The target was the beta-glucoside-specific PTS system IIABC component from Bacilli, possibly a single domain of it.

Target sequence: MGGFIATYLFGIPKDAKEKADNYGKSVQMETIQPTLRVVTTPEFSSSTIASPLEGNVKELSTIEDEVFSSGMLGKGVAIEPDNGDVVSPVAGVVTTVFPTKHAIGLTSDDGVEILIHIGMDTVGLNGEAFESFVKQNDRVKKGDLLVRADLSKIKAAGLSIITPVVITNSDTYRKIIISHGGKISKGQEIITVKA

Starting nanobody, numbered sequentially along the chain: QVQLQESGGGLVQPGGSLRLSCAASGRISSGDYMSWFRQAPGKEREFVAVARGGNGNTFYADSVQGRFTVSRDDAKNTVYLQMNSLKPEDTAVYYCAIVNLEILSRGGFYWGQGTQVTVSS

Computed backbone of the complex, before any changes:
Amino acid sequence: MGGFIATYLFGIPKDAKEKADNYGKSVQMETIQPTLRVVTTPEFSSSTIASPLEGNVKELSTIEDEVFSSGMLGKGVAIEPDNGDVVSPVAGVVTTVFPTKHAIGLTSDDGVEILIHIGMDTVGLNGEAFESFVKQNDRVKKGDLLVRADLSKIKAAGLSIITPVVITNSDTYRKIIISHGGKISKGQEIITVKA
Amino acid sequence: QVQLQESGGGLVQPGGSLRLSCAASGRISSGDYMSWFRQAPGKEREFVAVARGGNGNTFYADSVQGRFTVSRDDAKNTVYLQMNSLKPEDTAVYYCAIVNLEILSRGGFYWGQGTQVTVSS
């Protein structure tokens, strides 16, 4: 799936290119301190997002739900999970836990805003398949358990388990790169975000 | 709780322009995504453009980039789609959609009933 990654990683909208040009101008004043700024890249920062699920990574565009597949909520991936343990992809703060616990919003310490939406139409299960281990405003580390989803119950209800993981403030970044396709382990790096 | 009404569709020649409006009633927050989708006969509904709350950034499908401009007027609870340089392939029913990320639920997706745009040579 090289074409998949290249197309979506480098299908940069006009806005991202414009931001990159502006940002490049503003950061040319790098200091001589070699230490914390031993970033060999230009003055741009990057953040990595770990996979919150074990499973199979698919292109977000392949989801049959056009609100996710269109990219209007942001860029990201879809994961078909092998098990229902959903862990934090970042160190940061839980910004939202849905009342029905099928979706979780987080903001990383670096300001990356992430939505994990477990399955499709799963709000309709009224929380039956989900157990939350966190509350809104909780601090979390990479790998902390957020939600346990009963995948068998979701499937038994006739619903898809495909789980979008989207960066909801994608438009504020110059580049968003999908680091891995196919099989993924919890905690494995999956998305790189470049400011 | 949110009702959406699109207007401004019609028949236009290739190269022409139309401006669509979508007025929302009910509760809308500045954090909502106000967007446009379209569905051509026999095709799946596809994303067109979104005006995001907060910072006001916009995002467009590749097929309309540079020709369409989305904007919003939060005081009037209205999103607009200015469509320029229209092509026959822009013929579709255009839908307004609002997504409320703060709720992050299916109930945060609200759809209008659509307005027809026909570009005919």
């Amino acid at each position: 799936m090289g074409g998949f990654i290249a197309t979506y990683l480098f299908g940069i909208p006009k806005d991202a290119k414009e931001k990159a040009d502006n940002y490049g101008k503003s950061v040319q004043m790098e200091t001589i301190q070699p230490t914390l700024r031993v970033v060999t890249t230009p003055e741009f920062s990057s953040s990595t997002i770990a996979s919150p699920l074990e499973g199979n990574v698919k292109e977000l565009s392949t989801i049959e739900d056009e609100v996710f597949s269109s990219g209007m909520l942001g860029k990201g991936v879809a994961i078909e999970p092998d098990n229902g343990d959903v862990v934090s992809p970042v160190a940061g703060v839980v910004t939202t836990v849905f009342p029905t616990k099928h979706a979780i919003g987080l903001t990383s310490d670096d300001g990356v805003e992430i939505l994990i939406h477990i399955g499709m139409d799963t709000v309709g299960l009224n929380g039956e398949a989900f157990e939350s281990f966190v509350k809104q405003n909780d601090r979390v580390k990479k790998g902390d358990l957020l939600v346990r989803a009963d995948l068998s119950k979701i499937k038994a209800a006739g619903l898809s388990i495909i789980t979008p993981v989207v960066i909801t403030n994608s438009d504020t970044y110059r580049k968003i790169i999908i680091s891995h396709g196919g099989k993924i382990s919890k905690g494995q790096e999956i998305i790189t975000v470049k400011a | 709780q949110v009702q959406l009404q699109e207007s401004g569709g019609g028949l236009v020649q290739p190269g022409g322009s139309l401006r669509l409006s979508c007025a929302a009633s009910g509760r809308i927050s500045s954090g909502d995504y106000m967007s446009w989708f379209r569905q051509a006969p026999g095709k799946e509904r596809e994303f067109v453009a979104v005006a995001r709350g907060g910072n006001g950034n916009t995002f467009y499908a590749d097929s309309v980039q540079g020709r369409f401009t989305v904007s919003r007027d939060d005081a009037k609870n209205t999103v607009y789609l200015q469509m320029n340089s229209l092509k026959p392939e822009d013929t579709a029913v255009y839908y307004c959609a609002i997504v409320n990320l703060e709720i992050l639920s299916r109930g945060g997706f609200y759809w209008g009933q659509g307005t027809q745009v026909t570009v005919s040579s």

All structures and binding outcomes here were predicted by computation, and none was measured.

## Step 1: Position 105

S105I ranked worse than the starting design, which remained the parent sequence. The binder's Ser105, in CDR3, had rested against the target's Phe98. Isoleucine might seem a natural partner for an aromatic ring, but the variant could not be placed reliably, perhaps because a branched side chain crowded the loop.

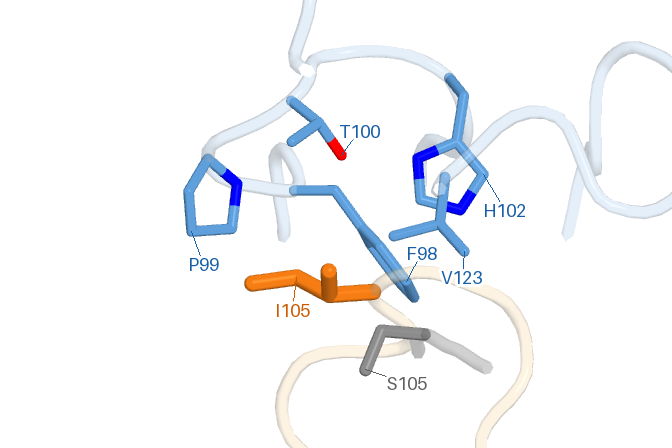
S105I near the target's Phe98 and His102, with the old side chain gray, the new one orange and target residues blue. Throughout, dashed lines are the polar contacts of just the one model drawn; the discussion ignores those that don't recur across predictions.

## Step 2: Positions 33 and 52

Y33K+R52M was predicted to weaken binding and was dropped. In CDR1, Tyr33 had packed against the target's Met72 and Leu73 and hydrogen-bonded to the Thr168 backbone. In CDR2, Arg52 had formed a salt bridge with the target's Asp171, which methionine cannot do. With no dependable model of the variant, either replacement could have been responsible.

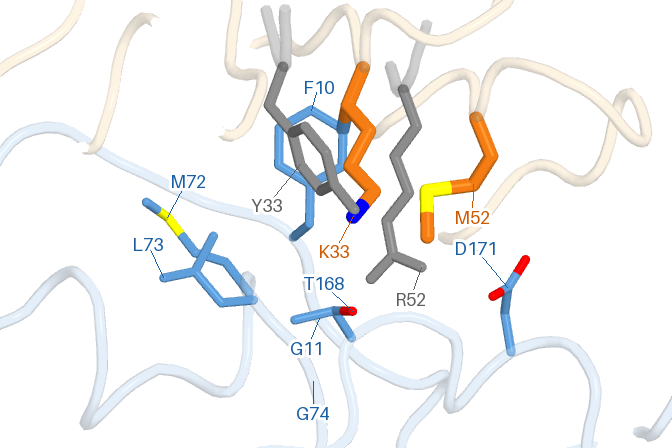
Y33K+R52M beside the target's Met72, Leu73, Thr168 and Asp171.

## Step 3: Position 33

Y33K alone ranked worse than the parent sequence and was discarded. Its binding position was uncertain, but a flexible, charged lysine was probably a poor substitute for a ring lying against the target's hydrophobic Met72 and Leu73.

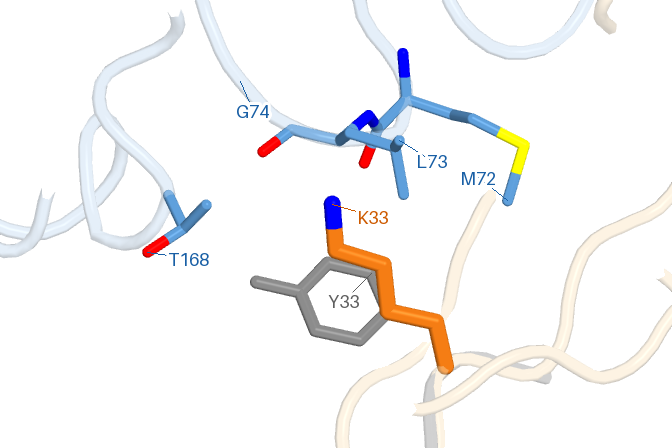
Y33K with the target's Met72, Leu73 and Thr168.

## Step 4: Positions 52 and 104

R52K+L104I left computed binding about level, so the parent sequence stayed. Lys52 hydrogen-bonded to the target's Thr168 backbone in place of the Asp171 salt bridge. As the binder shifted, its residue 104 moved from the target's Phe98 to Val67, Phe68 and His117, and Ser105 also left Phe98. The new contacts apparently offset the old.

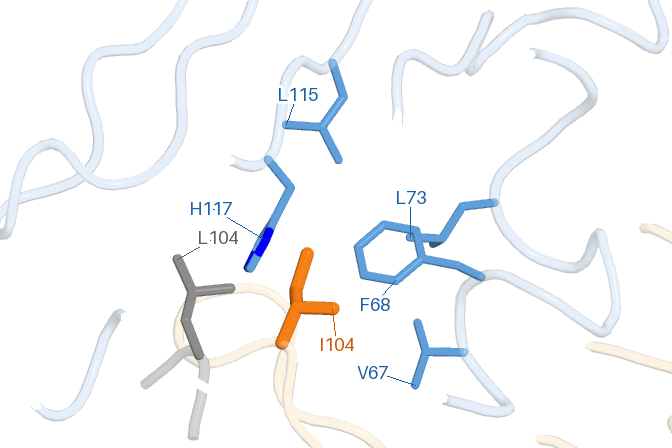
L104I among the target's Val67, Phe68 and His117.

## Step 5: Positions 33, 99 and 104

With Y33F+V99P+L104F, computed binding went down, and the set was rejected. Phe33 lacked the hydroxyl for bonding to the target's Thr168. Proline constrained the CDR3 backbone where valine had met the target's Met72, and Phe104 added bulk where leucine had met Phe98. No clear arrangement emerged to separate these effects.

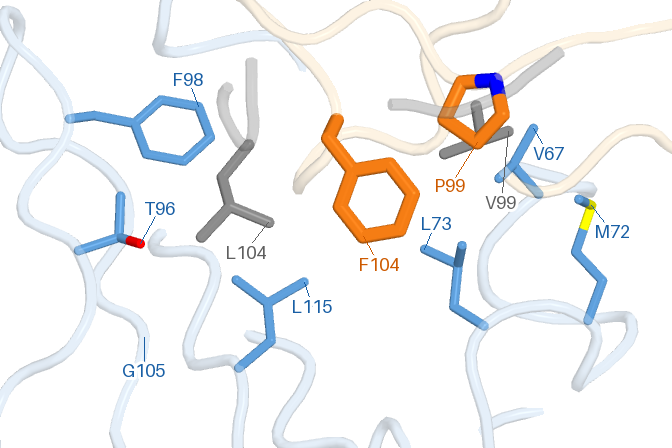
V99P+L104F near the target's Met72 and Phe98.

## Step 6: Positions 35, 55, 101 and 104

S35R+N55D+L101K+L104I was predicted to bind more weakly and was not kept. Ser35 had grazed the target's Met72, Leu101 had packed against Leu73 and Thr168, and Asn55 had no lasting partner. The complex was poorly defined, possibly because Arg35 and Lys101 brought charges to a largely nonpolar surface.

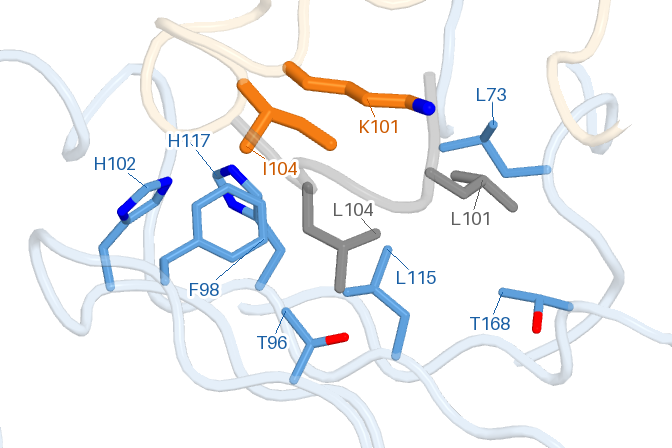
L101K+L104I near the target's Leu73, Phe98 and Thr168.

## Step 7: Position 103

I103R ranked about the same, leaving the parent sequence in place. Ile103 had made no consistent contact, and arginine only brushed the target's Val123. The binder moved and its Ser105 lost Phe98, with little net effect.

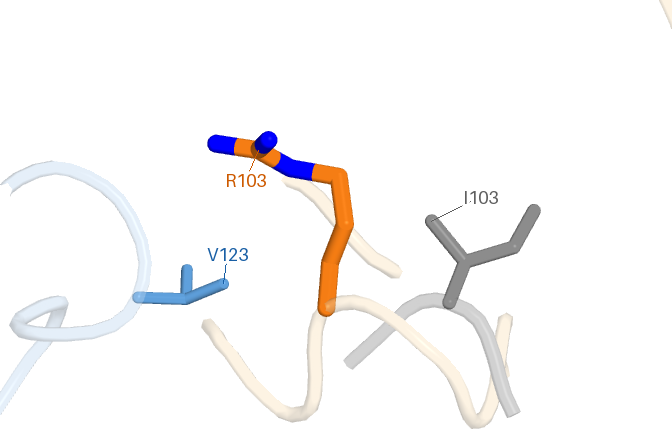
I103R beside the target's Val123.

## Step 8: Positions 33 and 105

Y33M+S105I ranked worse and was set aside. Methionine was hydrophobic enough for the target's Met72 and Leu73 but offered neither tyrosine's ring nor its hydroxyl. The variant could not be positioned with confidence, as with S105I alone, so methionine's own effect remained unknown.

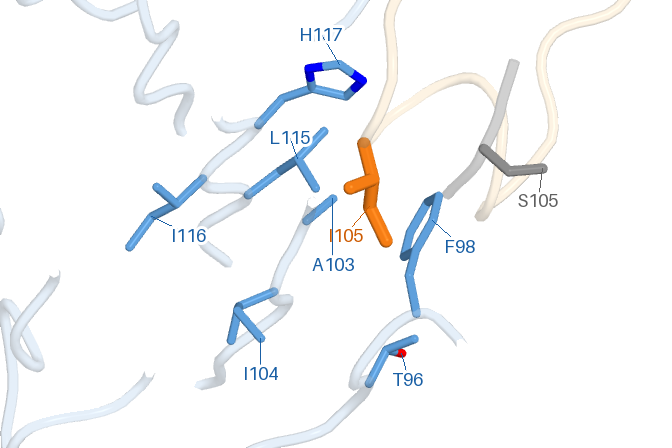
S105I near the target's Phe98, Leu115 and His117.

## Step 9: Positions 35, 52, 101 and 105

Computed binding fell with S35V+R52H+L101Y+S105I, and the parent sequence was retained. Histidine, shorter than arginine and mostly neutral, was unlikely to preserve the salt bridge to the target's Asp171. The other replacements enlarged side chains that had faced Met72, Leu73 and Phe98. No trustworthy complex showed which mattered.

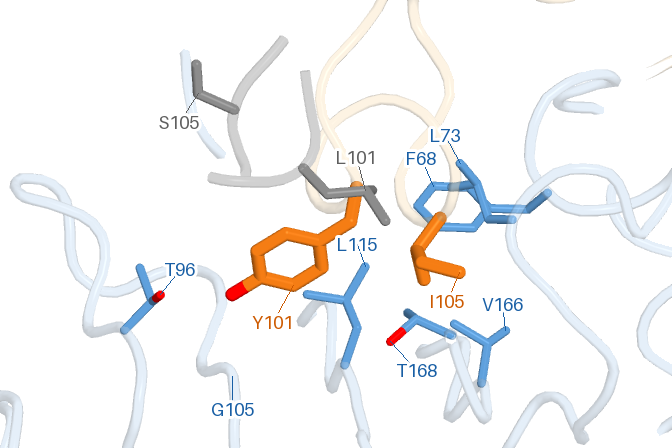
L101Y+S105I near the target's Phe68, Leu73 and Thr168.

## Step 10: Position 106

R106S ranked better and became the parent sequence. Arg106, in CDR3, had only skimmed the target's Val123, and serine had no steady partner. The binder resettled: framework Phe47 gained the target's Gly71, while Asn57 lost Asp171 and Ser105 lost Phe98. These contacts did not readily explain the gain, though shedding a long, little-used side chain may have eased the fit.

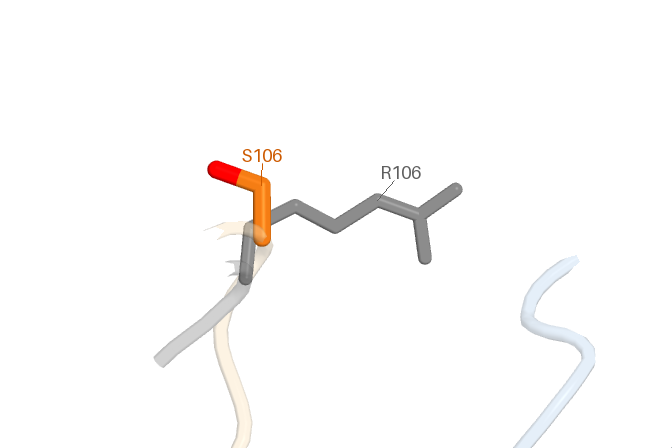
R106S, with no target residue close enough to be drawn.

## Step 11: Positions 35, 101 and 105

S35T+L101V+S105R ranked far worse and was abandoned. Threonine added a branch at the binder's position 35, valine shortened a side chain that had been grazing the target's Phe98, and arginine replaced a serine at the edge of Asp121. That nearby acid might have suited arginine, but no credible binding arrangement appeared, and the cause stayed unresolved.

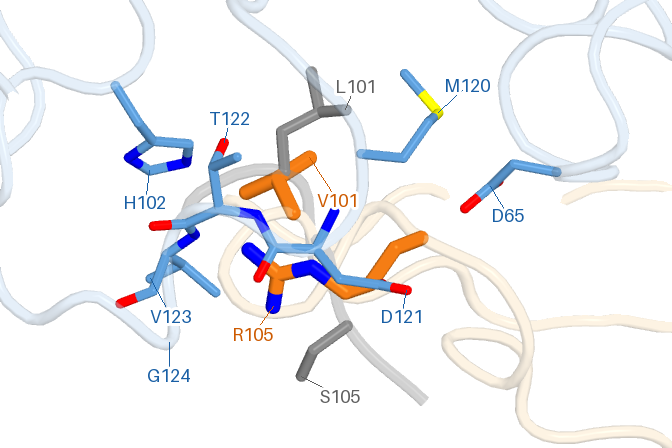
L101V+S105R near the target's His102, Asp121 and Val123.

## Step 12: Positions 55 and 57

N55D+N57R was predicted to strengthen binding, and both replacements were carried forward. Neither CDR2 asparagine had held a steady contact in the parent sequence. Arg57 now formed a salt bridge with the target's Glu113 and packed against Asn169, while Asp55 stayed unengaged. The binder's Ser106 also gained hydrogen bonds to Asp65 and the Glu66 backbone. Arginine's reach and charge offered a plausible explanation, although it was not tested alone.

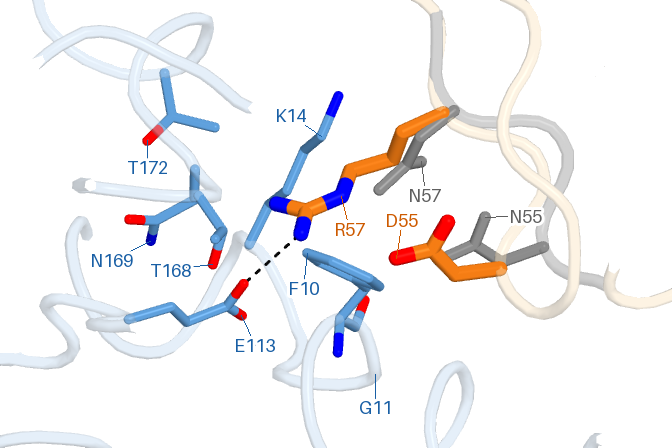
N55D+N57R near the target's Glu113 and Asn169.

## Step 13: Positions 101, 102 and 106

L101I+E102Y+S106Y was predicted to bind more tightly and became the parent sequence. Ile101 touched the target only lightly, as leucine had. Glu102 had barely reached the target's Val123, whereas Tyr102 lay against Ala20, Tyr23, Gly24 and Phe98. Residue 106 traded its bonds to Asp65 and Glu66 for packing on Ala16, Asp121, Val123 and Gly124, with its backbone hydrogen-bonded to Asp121.

In the shifted complex, the binder's Val99, Ile103 and Leu104 gained the target's Val67, Val123 and Phe68, respectively, while Tyr33 lost Met72 and Leu104 lost Phe98. Broader nonpolar packing by CDR3 probably outweighed the losses.

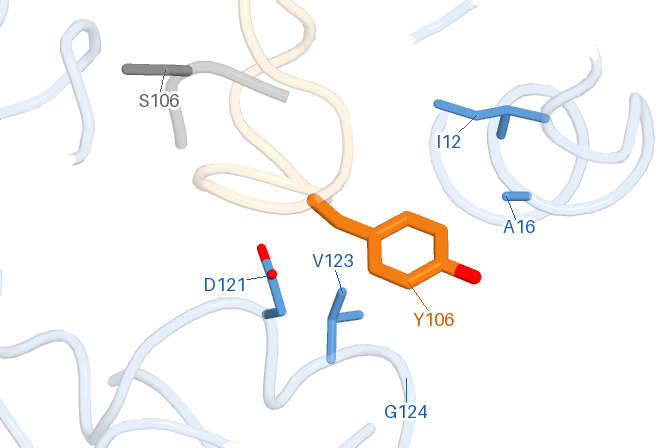
S106Y against the target's Ala16, Asp121, Val123 and Gly124.

## Step 14: Position 103

This time I103R ranked worse, and it was not retained. Ile103 now packed against the target's Ala20 and Val123, whereas arginine scarcely reached Val123. The binder shifted, its Tyr102 losing Tyr23 and Gly24 as Ile101 gained Phe10. Unlike in step 7, isoleucine had packing to lose, which may explain the different outcome.

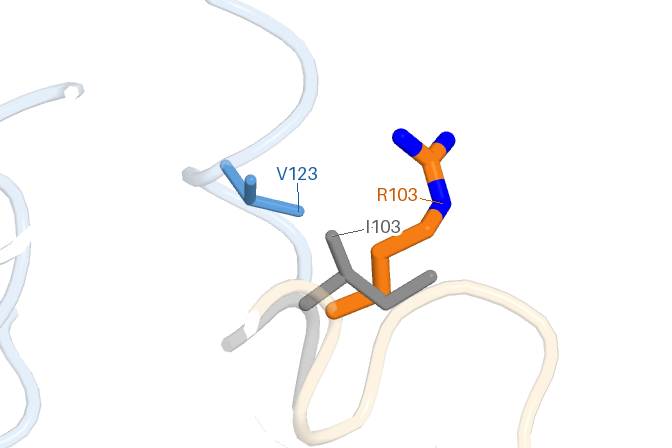
I103R next to the target's Val123.

## Step 15: Positions 31, 103, 106 and 107

With G31D+I103R+Y106S+G107S, computed binding went up, and the whole set was adopted. Arg103 packed against the target's Val123. Ser106 gave up tyrosine's packing but kept the backbone hydrogen bond to Asp121. Neither Asp31 nor Ser107 engaged the target steadily.

As the binder moved, Phe37 gained the target's Glu66, Leu104 exchanged Leu73 for Val67, and Tyr102 lost Tyr23 and Gly24. The contacts gave no clear reason for the improvement. Since I103R alone had ranked worse, its effect apparently depended on the accompanying replacements, perhaps through the shape of CDR3.

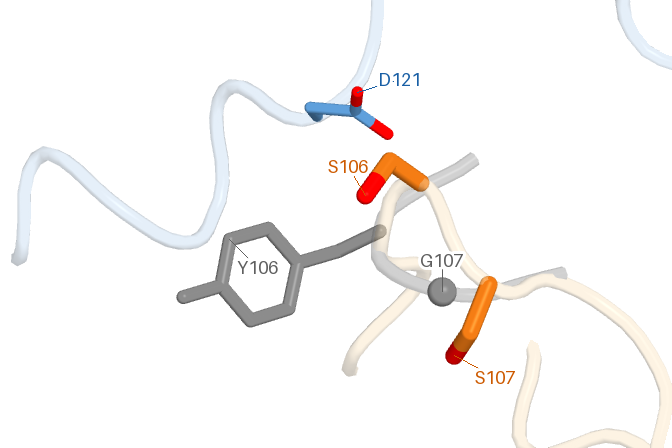
Y106S+G107S near the target's Asp121.

## Step 16: Positions 57, 59, 99 and 102

R57L+F59I+V99A+Y102F ranked far worse and was rejected. Leu57 touched the target's Asn169 but could not keep the Glu113 salt bridge. Phe59 had covered Met72, Gly74 and Asp171, whereas Ile59 met Leu73 and Asp171. Ala99 retained only a faint contact with Met72, and residue 102 moved from Ala6 and Phe98 to Ile5 and Pro99.

Elsewhere, the binder's Arg103 lost the target's Val123 and Trp111 lost Glu66. New contacts from Tyr33, Phe47 and Arg52 evidently did not compensate. The lost salt bridge and aromatic packing were plausible causes, but neither was isolated.

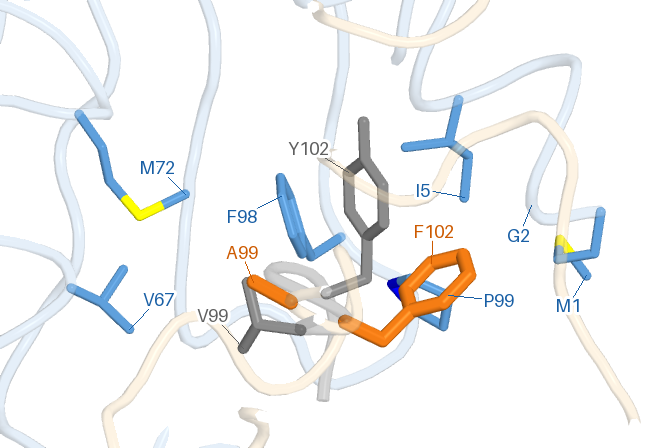
V99A+Y102F near the target's Ile5, Met72, Phe98 and Pro99.

## The resulting design

The best design came from step 15. It ranked far better than the start, had a confidently predicted interface and carried G31D+N55D+N57R+L101I+E102Y+I103R+R106S+G107S.

Final sequence: QVQLQESGGGLVQPGGSLRLSCAASGRISSDDYMSWFRQAPGKEREFVAVARGGDGRTFYADSVQGRFTVSRDDAKNTVYLQMNSLKPEDTAVYYCAIVNIYRLSSSGFYWGQGTQVTVSS

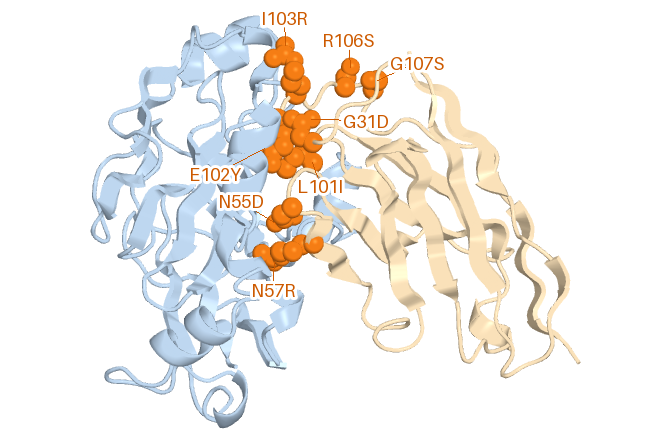
The final complex, with the target pale blue, the binder pale orange and side chains that differ from the start as orange spheres.

The predictions favored aromatic and aliphatic cover for the target's surface from Val67 to Gly74. The binder's Phe47, Val50, Phe59 and Phe109 gathered around Met72, Tyr33 covered Leu73, and Leu104 met Val67 and Phe68. In CDR3, Ile101 packed on the target's Phe10, and Tyr102 on Ala6 and Phe98.

Among polar contacts, they favored the binder's Arg45 and Arg57 opposite the target's Glu66 and Glu113, with Phe37 and Trp111 also packing on Glu66. A hydrogen-bond donor at position 52 served the target's Thr168 backbone. Position 106 bonded to Asp121 through its own backbone, so serine sufficed.

The predictions argued against lysine at 33, isoleucine at 105 and, in the starting loop, arginine at 106. Every variant that replaced Tyr33 or enlarged Ser105 ranked worse, though usually alongside other replacements. Arginine at 103 was favored only in combination, so it needs judging together with the rest of its loop.